Predicted effects of substitutions in an antibody Fv against a DUF861 domain-containing protein

Target, DUF861 domain-containing protein from Gammaproteobacteria: MGMKYFEKTQSMDIESLNMDGINVFLQDVVSSNNKSAPITCGMFRMDLGNPLDYTYSYDECKIMLEGEMTITESGVTCTLKPGDVVYFDKGTSVTFESKSSGLAFYVGQRKEGVL
Starting antibody Fv, heavy chain (HC) and light chain (LC): VH: QVQLVQSGAEVKKPGASVKLSCKASGYGGIGERIHWVRQAPGQSLEWLGWIKLGVPDLQYSQKFQDRVTITRDTSARTSYMELSSLRSGDTAVYFCARYDYSLEADAFAYWGKGTLVTVSS VL: DIQMTQSPDSLAVSLGERATINCKSSQSLFLSFFDKNSLAWYQQKPGQPPKVLIYWASTRLSGVPDRFSASGSGTDFTLTISSLQAADVAVYYCHQDYSTQITFGQGTKVEIK

Structure prediction before any mutation:
């Protein structure tokens, strides 16, 4: 069966990445069966804490579902609110933070479990 | 870092079921899959399926899907594999295994020690 | 399912000599996105679980002795032990995870002649 259904993933428990002082939670939900053109999607939560610096080794799209998340690239900052979409090309370096809590759904062009 | 700790050996009669466990100690990462693989005496490895510990997603081997059930207990970081309608050909060592996700490759870098299941009258 | 066929089923090689194991898949294992083949090689000694040696068809896992090397692409793959040692007596398996149905070769037993 090619369709997979995941109920209530917006409210699922998401494990911490265990990064000191950086309160981020990440869970891949599903990845494509066709590994020649992989996509992996999941949930990313950023709570109040130290900023997360990240460099993408793959293309990724996010849509905000809850709260707010601030993303800075080379001094340019945007604040994402529910419904906002952000896209990152491979090689993009950004800083993530939230003044409270933000939840986003992502789809990245990468293997499941790999950051 | 990652250890896969499996339950002890089992002796079963034909027609019975067996339920084995595999506990993943240590941090499993964002997309951890626990695979089940068996090996009958003198035979090659046979993949049975995988389950994710973090979300309700799994894949069964087409050969075994009618008799195998893989489940999880997320808080215990444990996968269970149950094989029903046992027959003598199910006598094997049953391993759990997972990838090393830092390698960005599909290769079983971590294995449990295996659980011997013996099916005899 | 992708059939994985190894040859030979067994071989005996003198200490210090080259051992060569072949693995053939029933369809290509090439993943164009990664520019790599989804094939791994394992060593298994009696009473032990398998131990990965090679991934991506040719990449040696850290800590694996460099007398182990591997090559191949598409459907034809080779594991080579350049100078066989007593510790290399084992059964060797190839493995694909190109499809949703993971399969292994039937194994190749390597012995000292």
């Amino acid at each position: 069966m090619g369709m997979k259904y995941f109920e209530k993933t917006q409210s699922m428990d998401i494990e911490s990445l265990n990064m000191d002082g950086i309160n981020v939670f990440l869970q891949d939900v599903v990845s494509s069966n066709n590994k020649s053109a992989p996509i992996t999607c999941g949930m990313f939560r950023m709570d109040l804490g130290n900023p997360l610096d990240y460099t993408y080794s793959y293309d990724e799209c996010k849509i905000m579902l809850e709260g707010e998340m601030t993303i800075t690239e080379s001094g340019v900052t945007c604040t994402l609110k529910p419904g906002d979409v952000v896209y990152f090309d491979k090689g993009t370096s950004v800083t993530f933070e939230s003044k409270s809590s933000g939840l986003a759904f992502y789809v990245g062009q990468r293997k499941e479990g790999v950051l | 870092q990652v250890q896969l700790v499996q339950s002890g050996a089992e002796v079963k009669k034909p027609g019975a079921s067996v339920k084995l466990s595999c506990k993943a100690s240590g941090y499993g990462g964002i997309g951890e899959r626990i695979h089940w693989v068996r090996q009958a005496p003198g035979q090659s490895l046979e993949w049975l399926g995988w389950i994710k510990l973090g979300v309700p997603d799994l894949q069964y081997s087409q050969k075994f899907q009618d008799r195998v059930t893989i489940t999880r207990d997320t808080s215990a970081r444990t996968s269970y594999m149950e094989l029903s309608s046992l027959r003598s050909g199910d006598t094997a060592v049953y391993f759990c295994a997972r990838y090393d996700y830092s390698l960005e490759a599909d290769a079983f870098a971590y294995w449990g020690k295996g659980t011997l299941v013996t099916v005899s009258s | 399912d992708i059939q994985m066929t190894q040859s030979p089923d067994s071989l005996a090689v003198s200490l210090g000599e080259r051992a060569t194991i072949n693995c053939k898949s029933s369809q290509s294992l090439f993943l164009s996105f990664f520019d790599k083949n989804s094939l791994a090689w394992y060593q298994q000694k009696p009473g032990q679980p398998p131990k990965v040696l090679i991934y991506w068809a040719s990449t040696r896992l850290s800590g694996v002795p460099d007398r182990f090397s591997a090559s191949g692409s598409g459907t034809d793959f080779t594991l080579t032990i350049s100078s066989l040692q007593a510790a290399d007596v084992a059964v060797y398996y190839c493995h694909q995870d190109y499809s949703t149905q993971i399969t292994f070769g039937q194994g190749t037993k390597v012995e000292i002649k």

Binding effects were estimated by computation on modelled interfaces, and neither the structures nor the outcomes were measured. Binder residues carry the label HC or LC and are numbered sequentially along each chain; unlabelled residues belong to the target.

The site combined strand residues 26 to 31 with surrounding loops. It offered basic side chains (K4, K35, K111), acidic ones (D13, E15, E112) and hydrophobic or aromatic ones (F6, L26, V29, L115). In the starting model, the HC covered the strand, F6 and the 111 to 115 segment, with HC R33 and HC K52 paired to E112 and HC D57 to K4. The LC lay over N33 to P38, where LC D97 paired with K35. This design was the first baseline.

All told, the HC I30G + HC E104F + LC Y98S variant was predicted to bind the target more weakly, so the baseline stayed. HC I30, in CDR-H1, had packed on L26, D28, G113 and L115; glycine kept only slight contact with L26, Q27 and D28. In CDR-H3, HC F104 held V114 but lost K111, and LC S98 lost the faint contacts of LC Y98 in CDR-L3. Lost side-chain bulk at HC 30 may have contributed, but the three effects could not be separated.

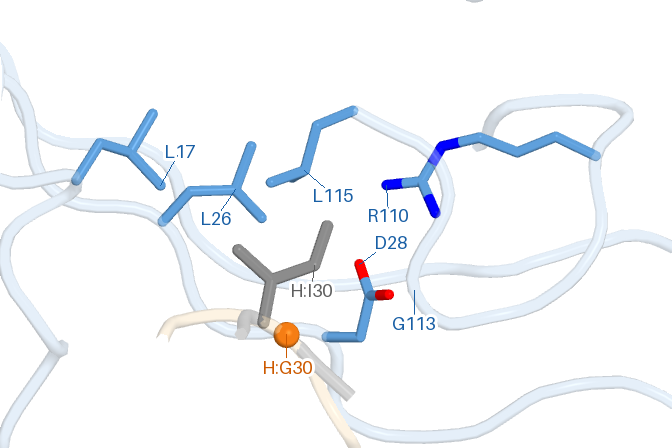
Close-up of HC I30G near target residues L26, D28, G113 and L115, with the old side chain gray, the new one orange and the target blue. These views use one predicted model apiece and draw its polar contacts as dashes; only those that persist from model to model count as bonds in the text.

Introduced into the binder, LC L31K gave a predicted affinity that was badly compromised, and it was not carried forward. LC L31, in CDR-L1, had packed on K35 and S36. The lysine variant had no reliably modelled placement, so its contacts could not be read. A likely reason is repulsion between the new positive charge and K35.

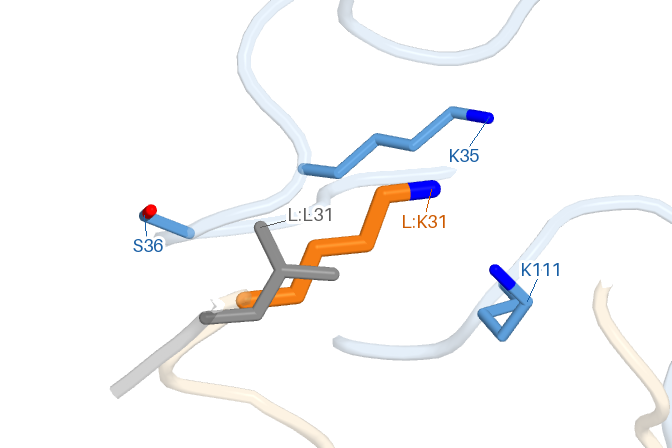
Close-up of LC L31K laid onto the earlier design's pose, with target residues K35, S36 and K111.

The binder bearing HC R33K was predicted to stick to the target about as well as the baseline, which was retained. HC R33, in CDR-H1, formed a salt bridge with E112, and lysine formed one too. Conserved positive charge probably explains the similar result.

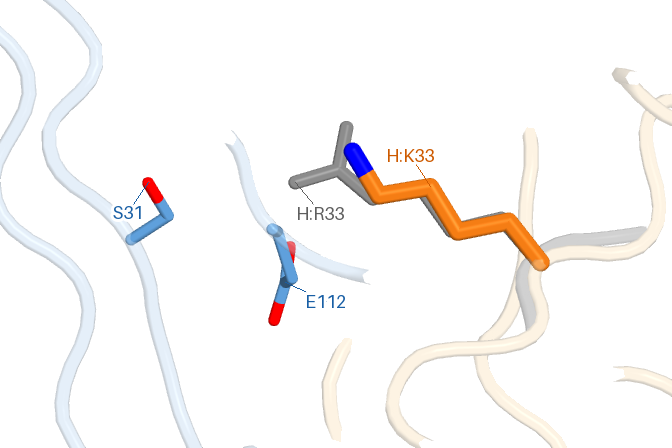
Close-up of HC R33K with target residues S31 and E112.

Once HC D57P was made, the binder was expected to grip the target far more loosely than the baseline did, and the substitution was dropped. HC D57, in CDR-H2, had packed on K4 and F6 and formed a salt bridge with K4. The proline variant gave no dependable pose. Proline cannot supply the negative charge that K4 had faced, which may account for much of the loss.

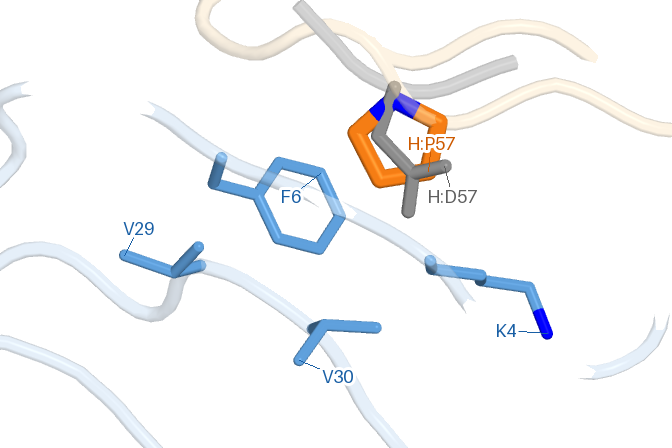
Close-up of HC D57P with target residues K4, F6, V29 and V30.

All told, the LC L31V variant was predicted to bind the target more strongly, and it became the new baseline. Valine still packed on K35 but gave up the leucine's contact with S36. The neighboring LC S32 now bonded to S36 through both its backbone and its side chain. The smaller residue may have made room for that polar contact while staying uncharged beside K35.

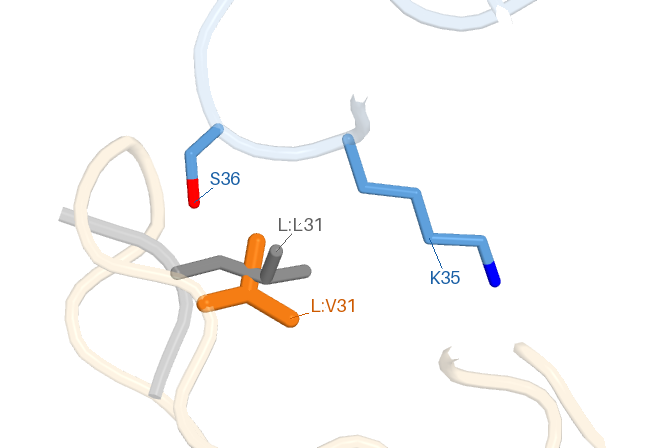
Close-up of LC L31V with target residues K35 and S36.

Introduced into the binder, LC S32G gave a predicted affinity that was compromised, and LC S32 was kept. The serine, in CDR-L1, had made a backbone hydrogen bond and a further hydrogen bond to S36. Glycine made neither and kept only slight contact with that residue. The missing polar side chain is a plausible cause.

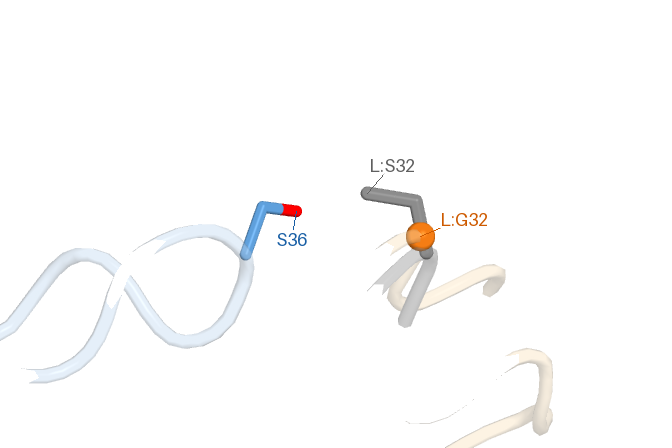
Close-up of LC S32G with target residue S36.

The binder bearing HC D106Y was predicted to stick to the target about as well as the baseline, which did not change. HC D106, in CDR-H3, had formed salt bridges with K35 and K111. Tyrosine lost both but packed on the same two lysines. Its large aromatic surface may have compensated for the lost charge.

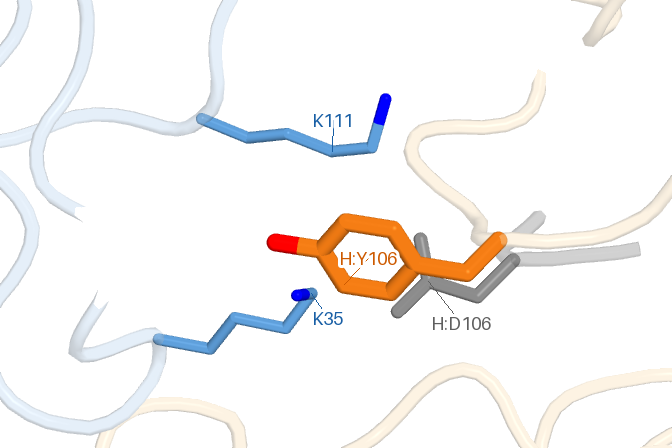
Close-up of HC D106Y with target residues K35 and K111.

Once LC F33L was made, the binder was expected to grip the target far more loosely than the baseline did, and LC F33 remained. This CDR-L1 phenylalanine had packed on S36, P38 and Q109. Leucine held S36 and P38 but lost Q109, while HC D57 came close to the like-charged E112. Leucine's smaller, non-aromatic side chain probably covered this patch less well, although the lost contact alone looks modest for so large a drop.

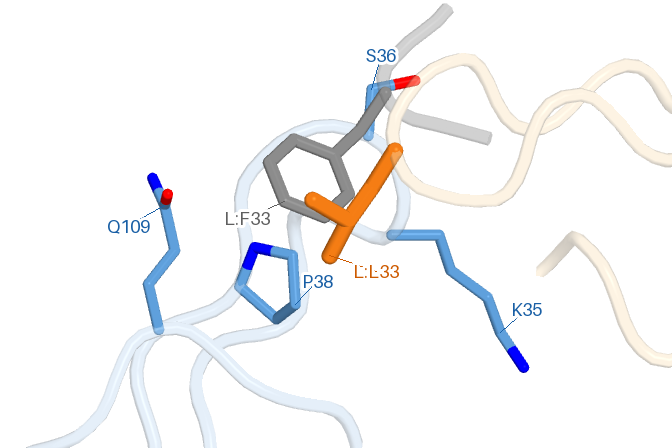
Close-up of LC F33L with target residues K35, S36, P38 and Q109.

All told, the HC G54R variant was predicted to bind the target more strongly, and it became the new baseline. HC G54, in CDR-H2, had made only slight contact with Q27. Arginine packed on E15 and Q27, formed a salt bridge with E15 and hydrogen-bonded to Q27, while HC V55 lost its contact with M12. A long, positively charged side chain suits this acidic edge, which probably outweighed that loss.

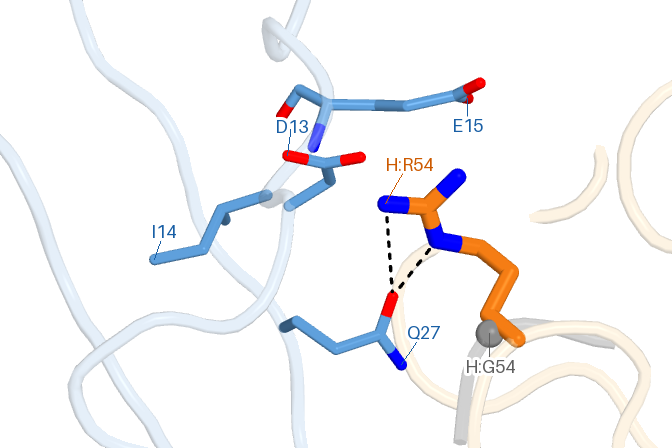
Close-up of HC G54R with target residues D13, I14, E15 and Q27.

Introduced into the binder, HC I30P + HC A105S + LC S38D gave a predicted affinity that was improved, and all three substitutions entered the baseline. HC P30 preserved the packing and backbone hydrogen bonds of HC I30, and HC S105, in CDR-H3, stayed only marginally in contact with K111. LC D38, in CDR-L1, formed a salt bridge with K35 where serine had made little contact. Elsewhere, HC Y27 and HC R77 engaged E15, and HC Y101 moved from G113 to L115. The new acid facing K35 is a reasonable explanation, but no variant isolated it.

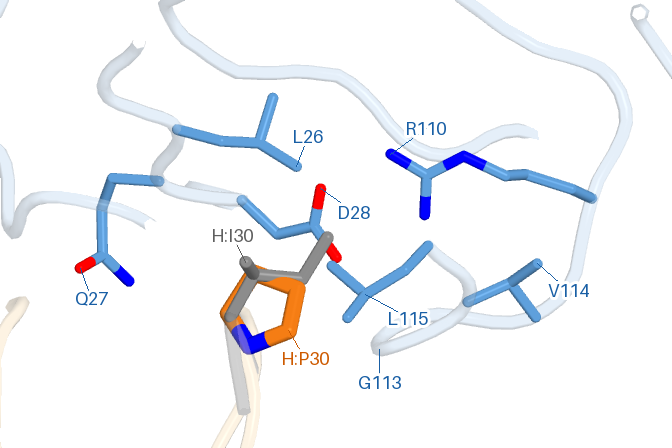
Close-up of HC I30P with target residues L26, Q27, D28, G113 and L115.

The binder bearing HC R54Q + HC Y101R + LC D97S was predicted to stick to the target less well than the baseline, which stood. In the current model, HC R54 paired with D13 and also contacted E15 and Q27. Glutamine kept a hydrogen bond to E15 and packing on Q27, but no contact with D13. HC R101 still packed on L115, while LC S97 kept the backbone hydrogen bond to K35 without the salt bridge. Two lost charge pairs may explain the decline, though their shares are unknown.

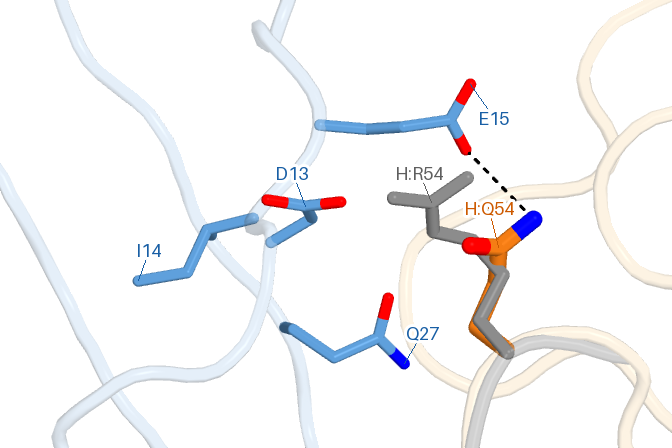
Close-up of HC R54Q with target residues D13, I14, E15 and Q27.

Once HC D106E + LC S32H + LC F34Q was made, the binder was expected to grip the target more loosely than the baseline did, so none of the three was kept. HC E106 retained both lysine salt bridges. LC H32 kept the backbone hydrogen bond to S36 but replaced the other with packing, and LC Q34 packed on K111. HC Y101 lost L115 and HC E104 lost K111. The weakened polar contact at LC 32 may have mattered, but the substitutions were not separated.

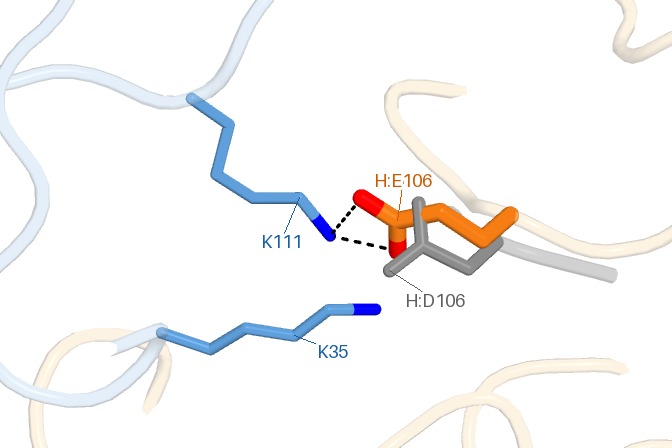
Close-up of HC D106E with target residues K35 and K111.

All told, the LC D97W variant was predicted to bind the target no differently, and the baseline was unchanged. LC D97, in CDR-L3, lost its salt bridge with K35, but the backbone hydrogen bond persisted with tryptophan. HC R33 and HC Y99 gained contacts with E112, which may have offset the lost charge pair.

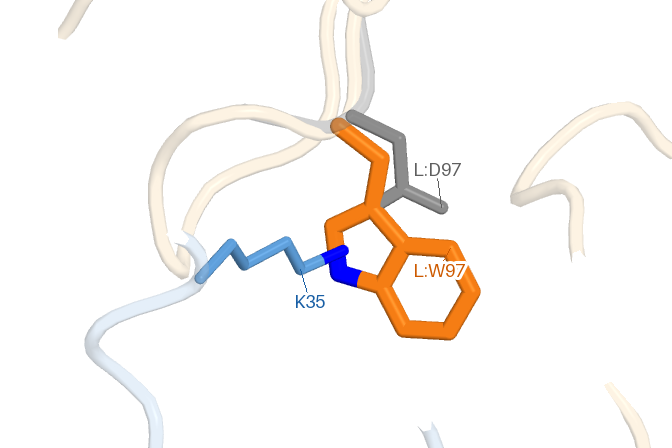
Close-up of LC D97W with target residue K35.

Introduced into the binder, HC Y101E gave a predicted affinity that was conserved, and the baseline again stood. HC Y101, in CDR-H3, had packed on L115; glutamate packed on G113 instead, and HC P30 lost its contact with D28. The contacts do not clearly show why these losses cost so little.

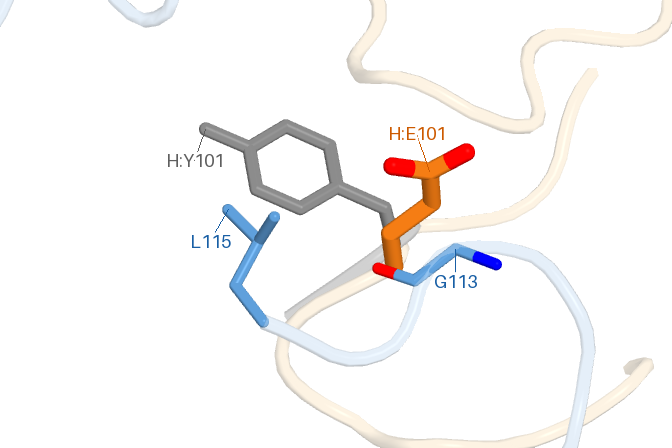
Close-up of HC Y101E with target residues G113 and L115.

The binder bearing HC R33Q + HC R54S + HC P56I was predicted to stick to the target far less well than the baseline, which was retained. HC Q33 replaced the salt bridge to E112 with a hydrogen bond. HC S54 kept Q27 but lost D13 and E15, and HC I56, in CDR-H2, made only marginal contact with F6, on which proline had packed. Removing two positive charges near acidic residues probably hurt, but the contribution of each change is unresolved.

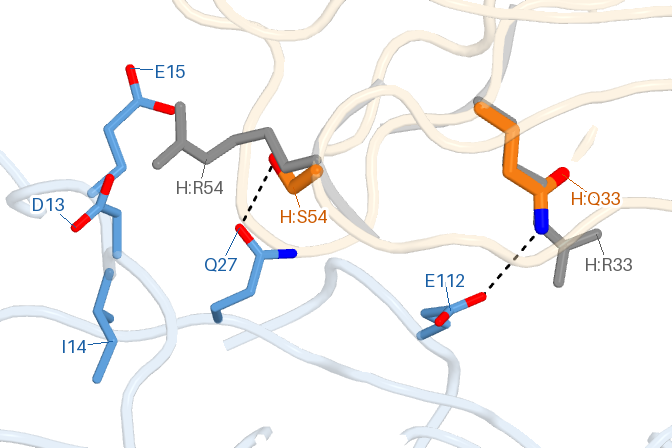
Close-up of HC R33Q and HC R54S with target residues D13, E15, Q27 and E112.

The overall best design therefore carried LC L31V, HC G54R, HC I30P, HC A105S and LC S38D, and was predicted to bind far more strongly than the starting Fv.

Final antibody Fv, HC and LC: VH: QVQLVQSGAEVKKPGASVKLSCKASGYGGPGERIHWVRQAPGQSLEWLGWIKLRVPDLQYSQKFQDRVTITRDTSARTSYMELSSLRSGDTAVYFCARYDYSLESDAFAYWGKGTLVTVSS VL: DIQMTQSPDSLAVSLGERATINCKSSQSLFVSFFDKNDLAWYQQKPGQPPKVLIYWASTRLSGVPDRFSASGSGTDFTLTISSLQAADVAVYYCHQDYSTQITFGQGTKVEIK

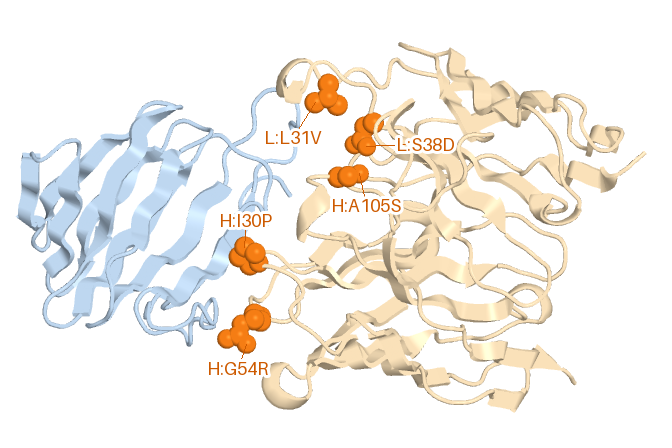
The whole final complex, with the target pale blue, the binder pale orange and the side chains that differ from the start shown as orange spheres.

For this target, the predictions favored matching charge to each part of the site. Near D13, E15 and E112 they favored positive side chains: arginine at HC 54, and arginine or lysine at HC 33. Shorter or neutral replacements there appeared only in weaker combinations, so their individual costs remain uncertain. Near K4, an acid at HC 57 was favored over proline. Around K35, the predictions favored a small, uncharged, nonpolar residue at LC 31, serine at LC 32 and phenylalanine at LC 33, and advised against lysine at LC 31. An acid at LC 38 looked promising but was tested only alongside other changes. At HC 30, proline kept the contacts that glycine largely lost, again only in combinations. HC 106, LC 97 and HC 101 each tolerated at least one drastic single substitution, so they appeared less demanding than their contacts suggested.